# Mutating a minibinder against a Persephonella OmpH family protein

The target is an OmpH family outer membrane protein from Persephonella.

Target sequence: MRRLFFMFTFLIIFTGVSYGQNVAYLDIQKVMNMSKEGLKYKEEIKEKIRYYEEKVKELENKIAEIEKQLESPVLSEEGRKKKSEEKRKLERELSRIEQEANEELSKMKAEAEQKLVKKIIEVVKDYSEKNNIDLVFIGGMYSGVLYASPKIDITDEIIKRMGEGEK

Starting binder: SMLEFVLNNPDRVRFYIKTLVRQIKRSGGDLAKAQALEKEAMEALDKLPPQDADLDPEEAEETMALDEKVMALARKLEEIAAQQ

Modelled complex:
């Protein structure tokens, strides 16, 4: 009677231990591009691109108008010199705007990526601890992961959780 | 960092390619070649699926090929720009 009771108790305790998912797969590029926070940063960068496109277009139109004026046979030598100097000034300003755009867009991208990676690590860590996940493999289009079954893919769940807590 | 994340933003790539072509024009480089490369790159960018699209394996492979093509064209433009 006591030996059967201990055997039955041990079986119940042992069968109560669940082997959950020990490994998971995460497409980090999908999380960054499709999460609410990632989409916000992409929109901010897109707005900045539109700002610089408008500045470049304005300068290009001014340069094109001067180039047209410089083709005129009625323009004096002094007028040609002034128009040529104005064109060079606008070209220097265009080059300055292009450099500013490159620096600002690069800075915005780097800052967004740093913040997203930090947030993703926090969310993945919290999710993994609650779901008994010991290791998360990074996947994506250019990863070394050849195959991951949908069972271990946490990408969509992490995307969802990236948006939680924003209010 | 062990992770390299690139925000997939085709508009940023379009702006960068246009900037390279403008720089080649100002420096007196081979503008005709630059404009041909630009056209090819823009056509490839226009074929990219929306970033939130669910892609089957064949669509994903095609998207990777388009990405690689755009990167290769941008590198060719950088080489032309650097020759000046």
């Amino acid at each position: 009677m006591r030996r059967l009771f201990f055997m039955f108790t041990f079986l119940i305790i042992f069968t109560g231990v669940s082997y959950g998912q020990n490994v998971a797969y995460l497409d980090i590029q999908k999380v960054m591009n499709m999460s609410k926070e990632g989409l916000k940063y992409k929109e901010e960068i897109k707005e900045k691109i539109r700002y610089y496109e408008e500045k470049v277009k304005e300068l290009e139109n001014k340069i094109a108008e001067i180039e047209k004026q410089l083709e005129s046979p009625v323009l004096s030598e002094e007028g040609r010199k002034k128009k040529s100097e104005e064109k060079r000034k606008l070209e220097r300003e265009l080059s300055r705007i292009e450099q500013e755009a490159n620096e600002e867009l690069s800075k915005m991208k780097a800052e967004a990526e740093q913040k997203l990676v930090k947030k993703i690590i926090e969310v993945v860590k919290d999710y993994s601890e609650k779901n008994n996940i010991d290791l998360v493999f990074i996947g994506g289009m250019y990863s070394g992961v050849l195959y991951a079954s949908p069972k271990i893919d946490i990408t969509d769940e992490i995307i969802k959780r990236m948006g939680e807590g924003e209010k | 960092s062990m992770l390299e994340f690139v925000l997939n933003n085709p508009d940023r790539v379009r702006f960068y390619i246009k900037t390279l072509v403008r720089q080649i024009k100002r420096s007196g480089g081979d503008l005709a070649k630059a404009q041909a490369l630009e056209k090819e790159a823009m056509e490839a960018l226009d074929k990219l699926p929306p970033q939130d699209a669910d892609l089957d394996p064949e669509e994903a492979e095609e998207t990777m090929a388009l990405d690689e093509k755009v990167m290769a064209l941008a590198r060719k433009l950088e080489e032309i720009a650097a020759q000046q």

All structures and changes in binding described here are computed predictions, not measurements.

## 1. Phe5Leu + Arg12Tyr

Phe5Leu + Arg12Tyr is predicted to be harmless, and the starting binder remains the working design. In the binder's first helix, Arg12 lies against target Lys109, whereas tyrosine meets target Leu105 and hydrogen-bonds to Ser106, apparently an even trade. Binder loop position 5 only grazes the target with either side chain.

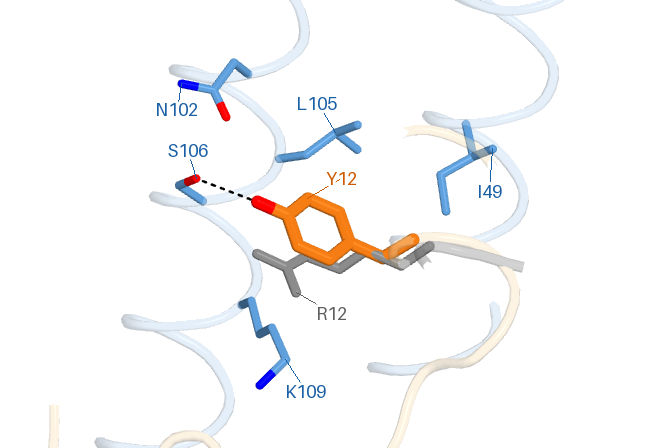
Arg12Tyr near target Leu105, Ser106 and Lys109, with the old side chain gray, the new one orange and target residues blue. In every panel, a dashed line is a polar contact in that particular model; the description keeps to bonds found in a majority of the models.

## 2. Val6Tyr + Asp11Trp + Arg22Asn

Val6Tyr + Asp11Trp + Arg22Asn is a far poorer predicted binder. Beforehand, Val6 skims the surface, while Asp11 and Arg22 form salt bridges with target Lys46 and Glu98, respectively. The mutant removes both charges and adds bulky rings, but it cannot be placed reliably, so the cause stays unresolved.

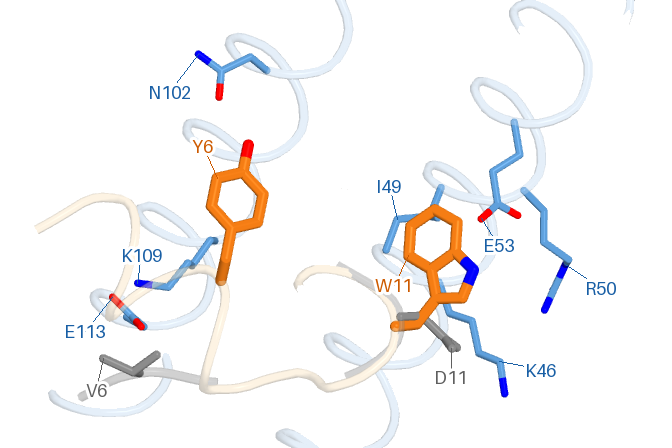
Val6Tyr and Asp11Trp laid onto the earlier pose, near target Lys46, Lys109 and Glu113.

## 3. Arg12Leu + Asp52Gly

Arg12Leu + Asp52Gly is predicted to be helpful and becomes the working design. Leu12 keeps arginine's contact with target Lys109 and adds Ile45, Ile49 and Leu105, a hydrophobic patch that plausibly suits leucine better than a charged group. Binder Lys18 also gains a salt bridge to target Glu53. Glycine at loop position 52 loosens the contact with target Met34; its contribution cannot be separated from leucine's.

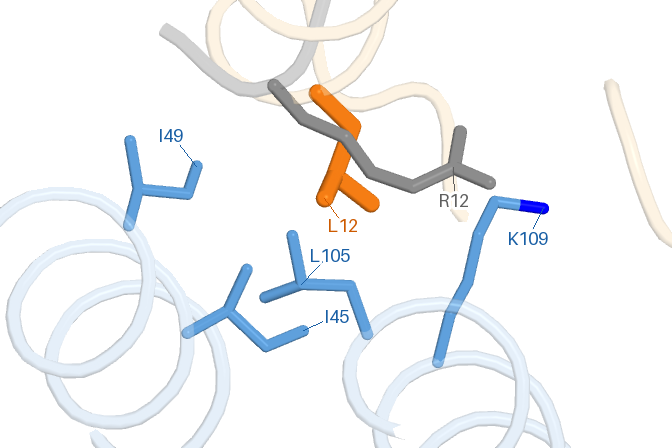
Arg12Leu with target Ile45, Ile49, Leu105 and Lys109.

## 4. Leu12Phe + Phe15Tyr + Asp54Asn

The predictions make Leu12Phe + Phe15Tyr + Asp54Asn very harmful. Phe12 loses target Ile45 and Ile49, suggesting that a rigid ring fits the patch less well than leucine. Neutral Asn54 gives up the loop's salt bridge to target Lys30. Tyr15 keeps phenylalanine's partners, though it brings a hydroxyl into largely nonpolar surroundings. Any of these could contribute.

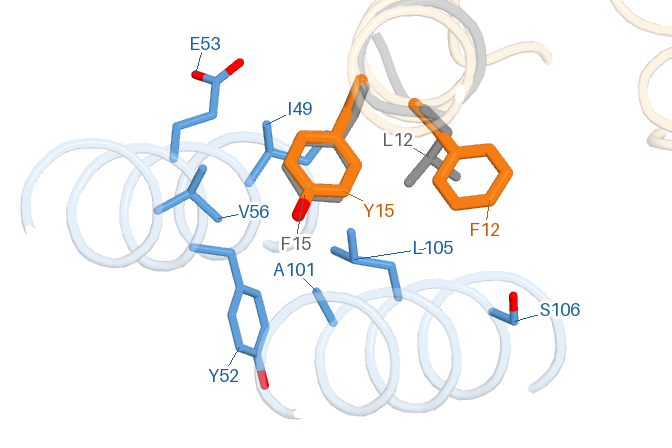
Phe15Tyr and Leu12Phe with target Ile49, Tyr52, Ala101 and Leu105.

## 5. Leu3Lys + Arg22Lys + Asp67Leu

Leu3Lys + Arg22Lys + Asp67Leu gives a poorer predicted binder. Lys22 still rests on target Val56 and Glu60, but its salt bridge moves from Glu98 to Glu60. In the binder's third helix, Leu67 cannot make aspartate's hydrogen bond to target Tyr142. Position 3 stays peripheral, while nearby Val6 and Leu7 lose target Met32 and Glu113. No single contact clearly explains the decline.

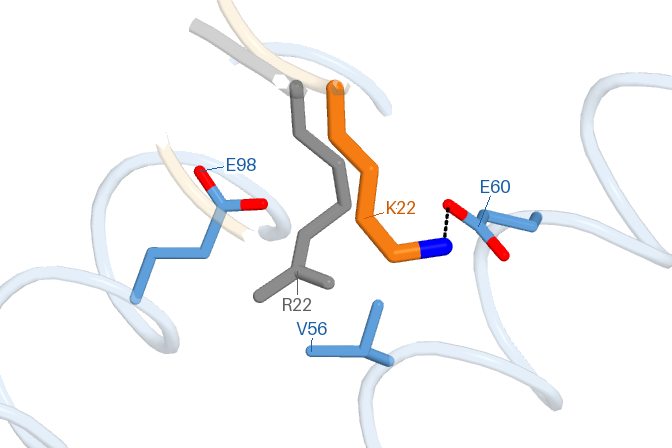
Arg22Lys with target Val56, Glu60 and Glu98.

## 6. Asn8Thr + Tyr16His + Asp67Tyr

Asn8Thr + Tyr16His + Asp67Tyr is predicted to be harmless and is not kept. None of the new side chains holds a lasting contact. Binder Asn8 and Tyr16 were marginal already, and Asp67's hydrogen bond to target Tyr142 appears dispensable.

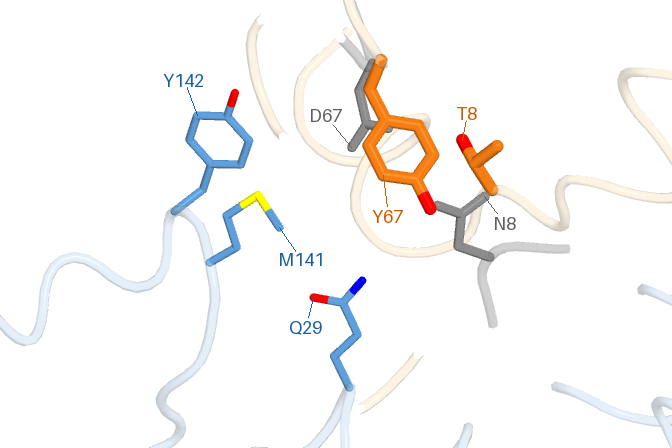
Asp67Tyr and Asn8Thr with target Gln29, Met141 and Tyr142.

## 7. Val6Trp + Thr19Arg

With Val6Trp + Thr19Arg, the design is a poorer predicted binder. Valine sits against target Met32 and Val117, whereas tryptophan only brushes Asn102, Ser106 and Lys109, as though its bulk reroutes the binder's loop. On the first helix, Arg19 retains threonine's contact with target Glu98 and adds a hydrogen bond to Gln99, without rescuing the pair.

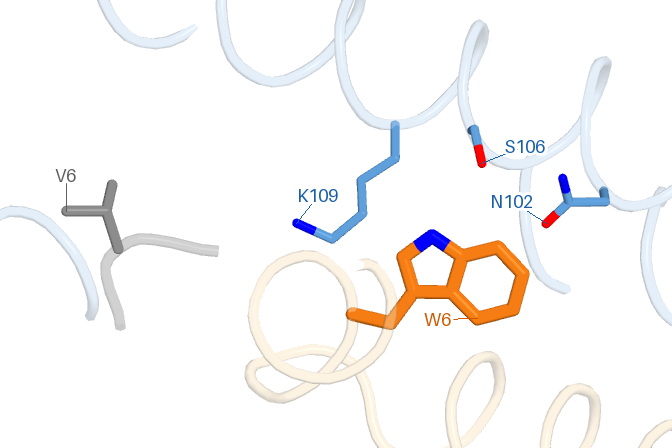
Val6Trp near target Asn102, Ser106 and Lys109, with the old binder laid onto the new pose.

## 8. Val6Tyr + Leu12Phe + Gln23Tyr

Val6Tyr + Leu12Phe + Gln23Tyr is predicted to be strongly harmful. Phe12 retains only target Leu105, losing Ile45, Ile49 and Lys109, which again suggests a poor fit for the ring. Tyr6 exchanges valine's nonpolar packing for backbone hydrogen bonds to target Gln29 and Asn33. Position 23 loses only a glancing contact with target Glu98.

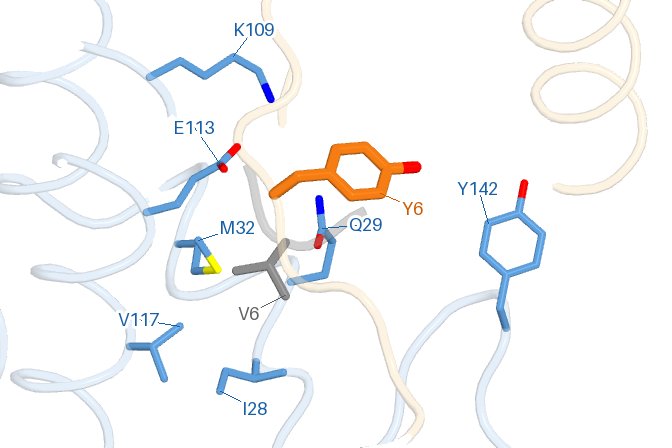
Val6Tyr with target Gln29, Met32 and Val117.

## 9. Phe5Glu + Met64Glu

Phe5Glu + Met64Glu comes out as harmless in the predictions, leaving the working design unchanged. Glu5 abandons phenylalanine's contacts with target Gln29 and Tyr142. Glu64 no longer engages target Met141 and Tyr142, and binder Thr63 and Asp67 let go too. The third helix's hold on this target loop therefore seems to matter little.

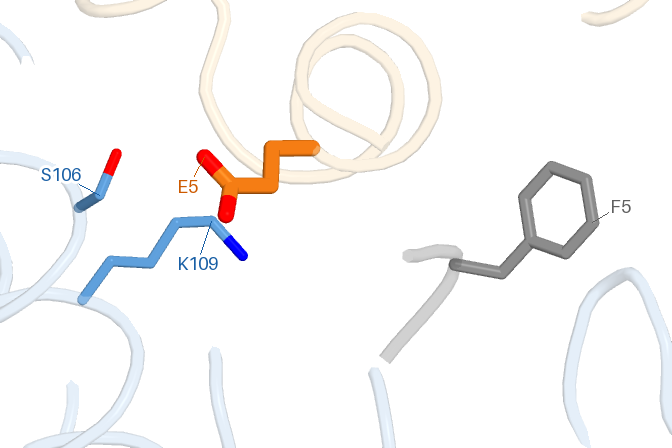
Phe5Glu near target Ser106 and Lys109, with the old binder laid onto the new pose.

## 10. Leu3Arg + Arg22Gly

The mutant Leu3Arg + Arg22Gly is a comparable predicted binder and is set aside. Position 3 goes from slight contact to none that persists. Glycine removes Arg22's packing against target Val56 and Glu60 and its salt bridge to Glu98. These appear expendable, although a new hydrogen bond from binder Thr19 to target Asn102 may compensate.

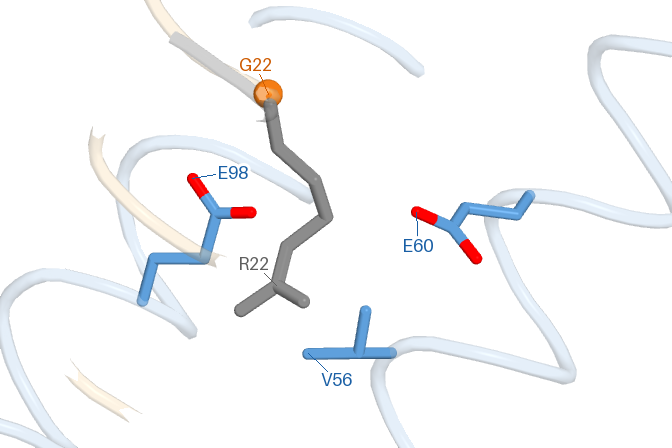
Arg22Gly with target Val56, Glu60 and Glu98.

## 11. Glu4Thr + Val6Met

Glu4Thr + Val6Met is predicted to be harmless and is not carried forward. Loop position 4 has no stable partner either way. Met6 keeps target Met32 while losing Val117, so a flexible nonpolar chain seems an acceptable substitute for valine.

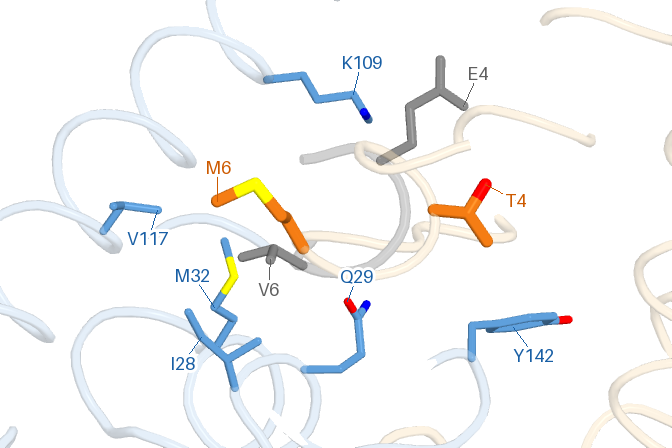
Val6Met and Glu4Thr with target Met32 and Val117.

## 12. Phe15Ile + Tyr16Phe + Arg22Lys

Phe15Ile + Tyr16Phe + Arg22Lys yields a much poorer predicted binder, with no dependable placement on the target. In the working design, Phe15 nestles among target Ile49, Tyr52, Glu53, Ala101 and Leu105, a space that shorter, branched isoleucine may not fill. Binder positions 16 and 22 have tolerated other changes, making Phe15Ile the likeliest cause, though it is not isolated.

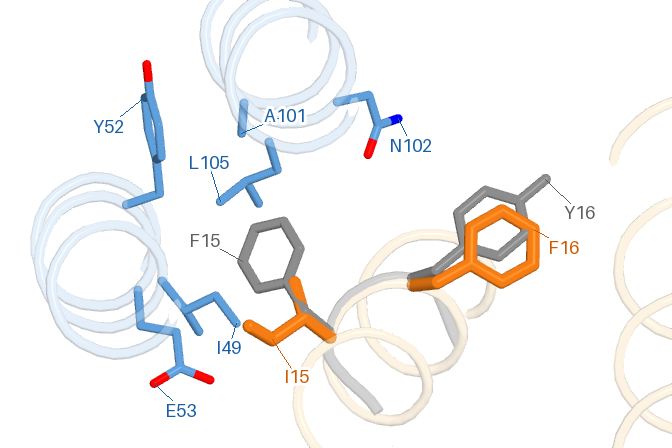
Phe15Ile and Tyr16Phe laid onto the earlier pose, near target Tyr52, Ala101, Asn102 and Leu105.

## 13. Phe5Arg + Asn8Gly + Leu12Ile

Phe5Arg + Asn8Gly + Leu12Ile is a better predicted binder and becomes the working design. Position 5 leaves target Gln29 and Tyr142, and as arginine makes a salt bridge to target Glu103, a hydrogen bond to Ser106 and a backbone hydrogen bond to Lys109. Gly8 hardly meets the target but may let the loop turn toward this polar surface. Ile12 keeps target Ile45, Leu105 and Lys109, although both it and Phe15 lose Ile49. The new loop contacts plausibly explain the gain, but no mutation can take sole credit.

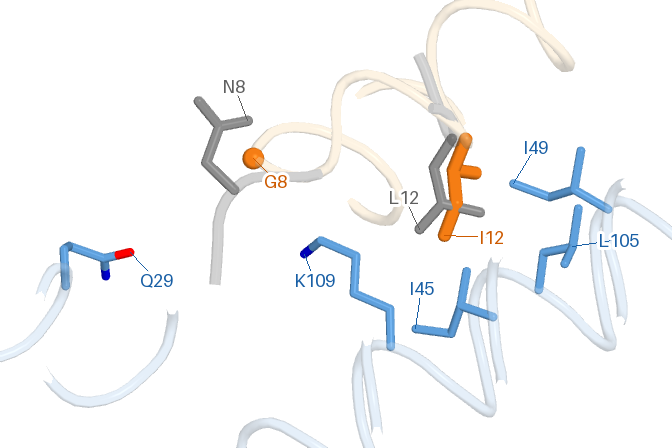
Leu12Ile and Asn8Gly with target Ile45, Ile49, Leu105 and Lys109.

## 14. Leu7Ala + Asp67Pro + Gln84Asn

Leu7Ala + Asp67Pro + Gln84Asn is predicted to be harmful. Ala7 preserves the backbone hydrogen bond to target Lys109, and terminal position 84 stays off the interface. Pro67 loses target Tyr142, a loss tolerated earlier, so distortion of the third helix is a likelier explanation. Consistent with that, binder Gln51, Asp54 and Thr63 also lose contacts.

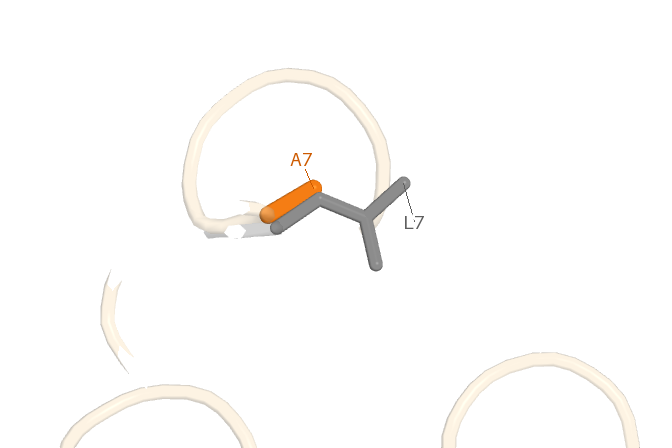
Leu7Ala, with no target residue close enough to be drawn.

## 15. Asn9Val + Gly52Tyr

Asn9Val + Gly52Tyr makes a poorer predicted binder. Val9 lies against target Lys109 as asparagine does. The binder's new Tyr52 reaches target Gln29 and Met141, but the pose moves and Arg5 loses its bonds to target Glu103 and Ser106. A large ring in glycine's place may gain local contacts at the expense of distant ones.

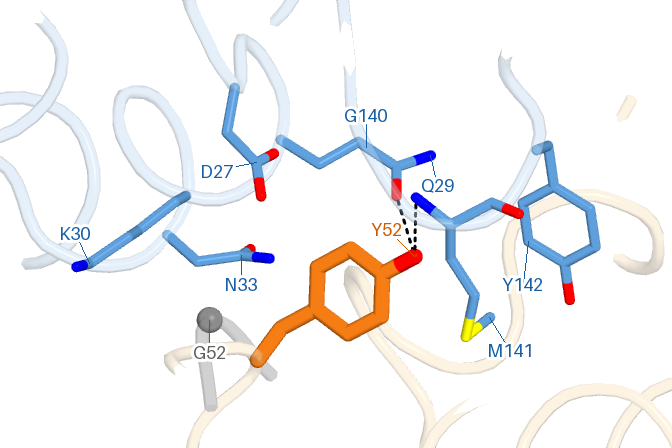
Gly52Tyr with target Gln29, Lys30, Asn33 and Met141.

## 16. Asp11Tyr + Thr19Arg

Asp11Tyr + Thr19Arg is predicted to be severely harmful. Both first-helix positions keep their target partners, Lys46 and Glu98, yet the binder shifts. Arg5 loses target Glu103 and its hydrogen bond to Ser106, and Met2 leaves target Asn102. The larger side chains may be hard to accommodate in the earlier pose.

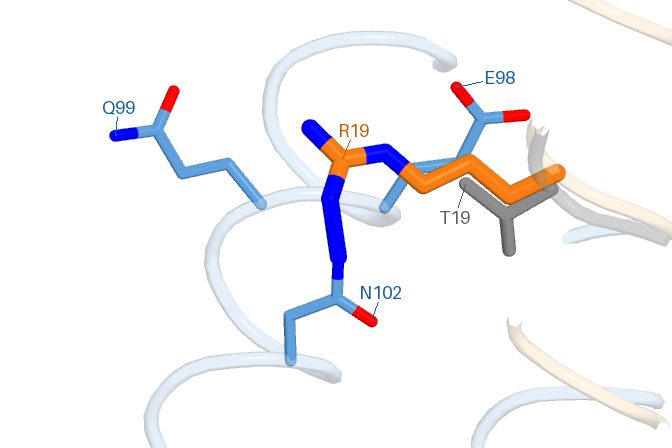
Thr19Arg with target Glu98, Gln99 and Asn102.

## The final design and what the target favors

The best design is mutant 13, a far better predicted binder than the start, with a confidently modelled interface. It differs from the start by Phe5Arg + Asn8Gly + Arg12Ile + Asp52Gly.

Final sequence: SMLERVLGNPDIVRFYIKTLVRQIKRSGGDLAKAQALEKEAMEALDKLPPQGADLDPEEAEETMALDEKVMALARKLEEIAAQQ

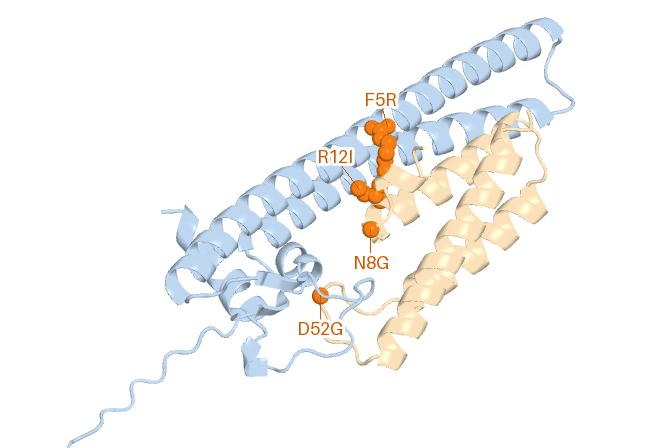
The final complex, with the target pale blue, the binder pale orange and side chains that differ from the start as orange spheres.

The predictions favor an interface centered on the binder's first helix, with leucine or isoleucine at position 12 against target Ile45 and Leu105, and phenylalanine at 15 among target Tyr52, Ala101 and Leu105. Binder Lys18 and Arg26 complement target Glu53 and Glu98, while Arg22 and the third helix's contacts appear less essential. In the binder's loops, the favored combination is arginine at 5, facing target Glu103 and Ser106, glycines at 8 and 52, and aspartate at 54 beside target Lys30.

The predictions disfavor aromatic rings at binder positions 6, 11 and 52, phenylalanine in place of leucine at 12, replacement of Phe15, arginine at 19 and proline at 67. Each appears only alongside other mutations, so these cautions are inferences.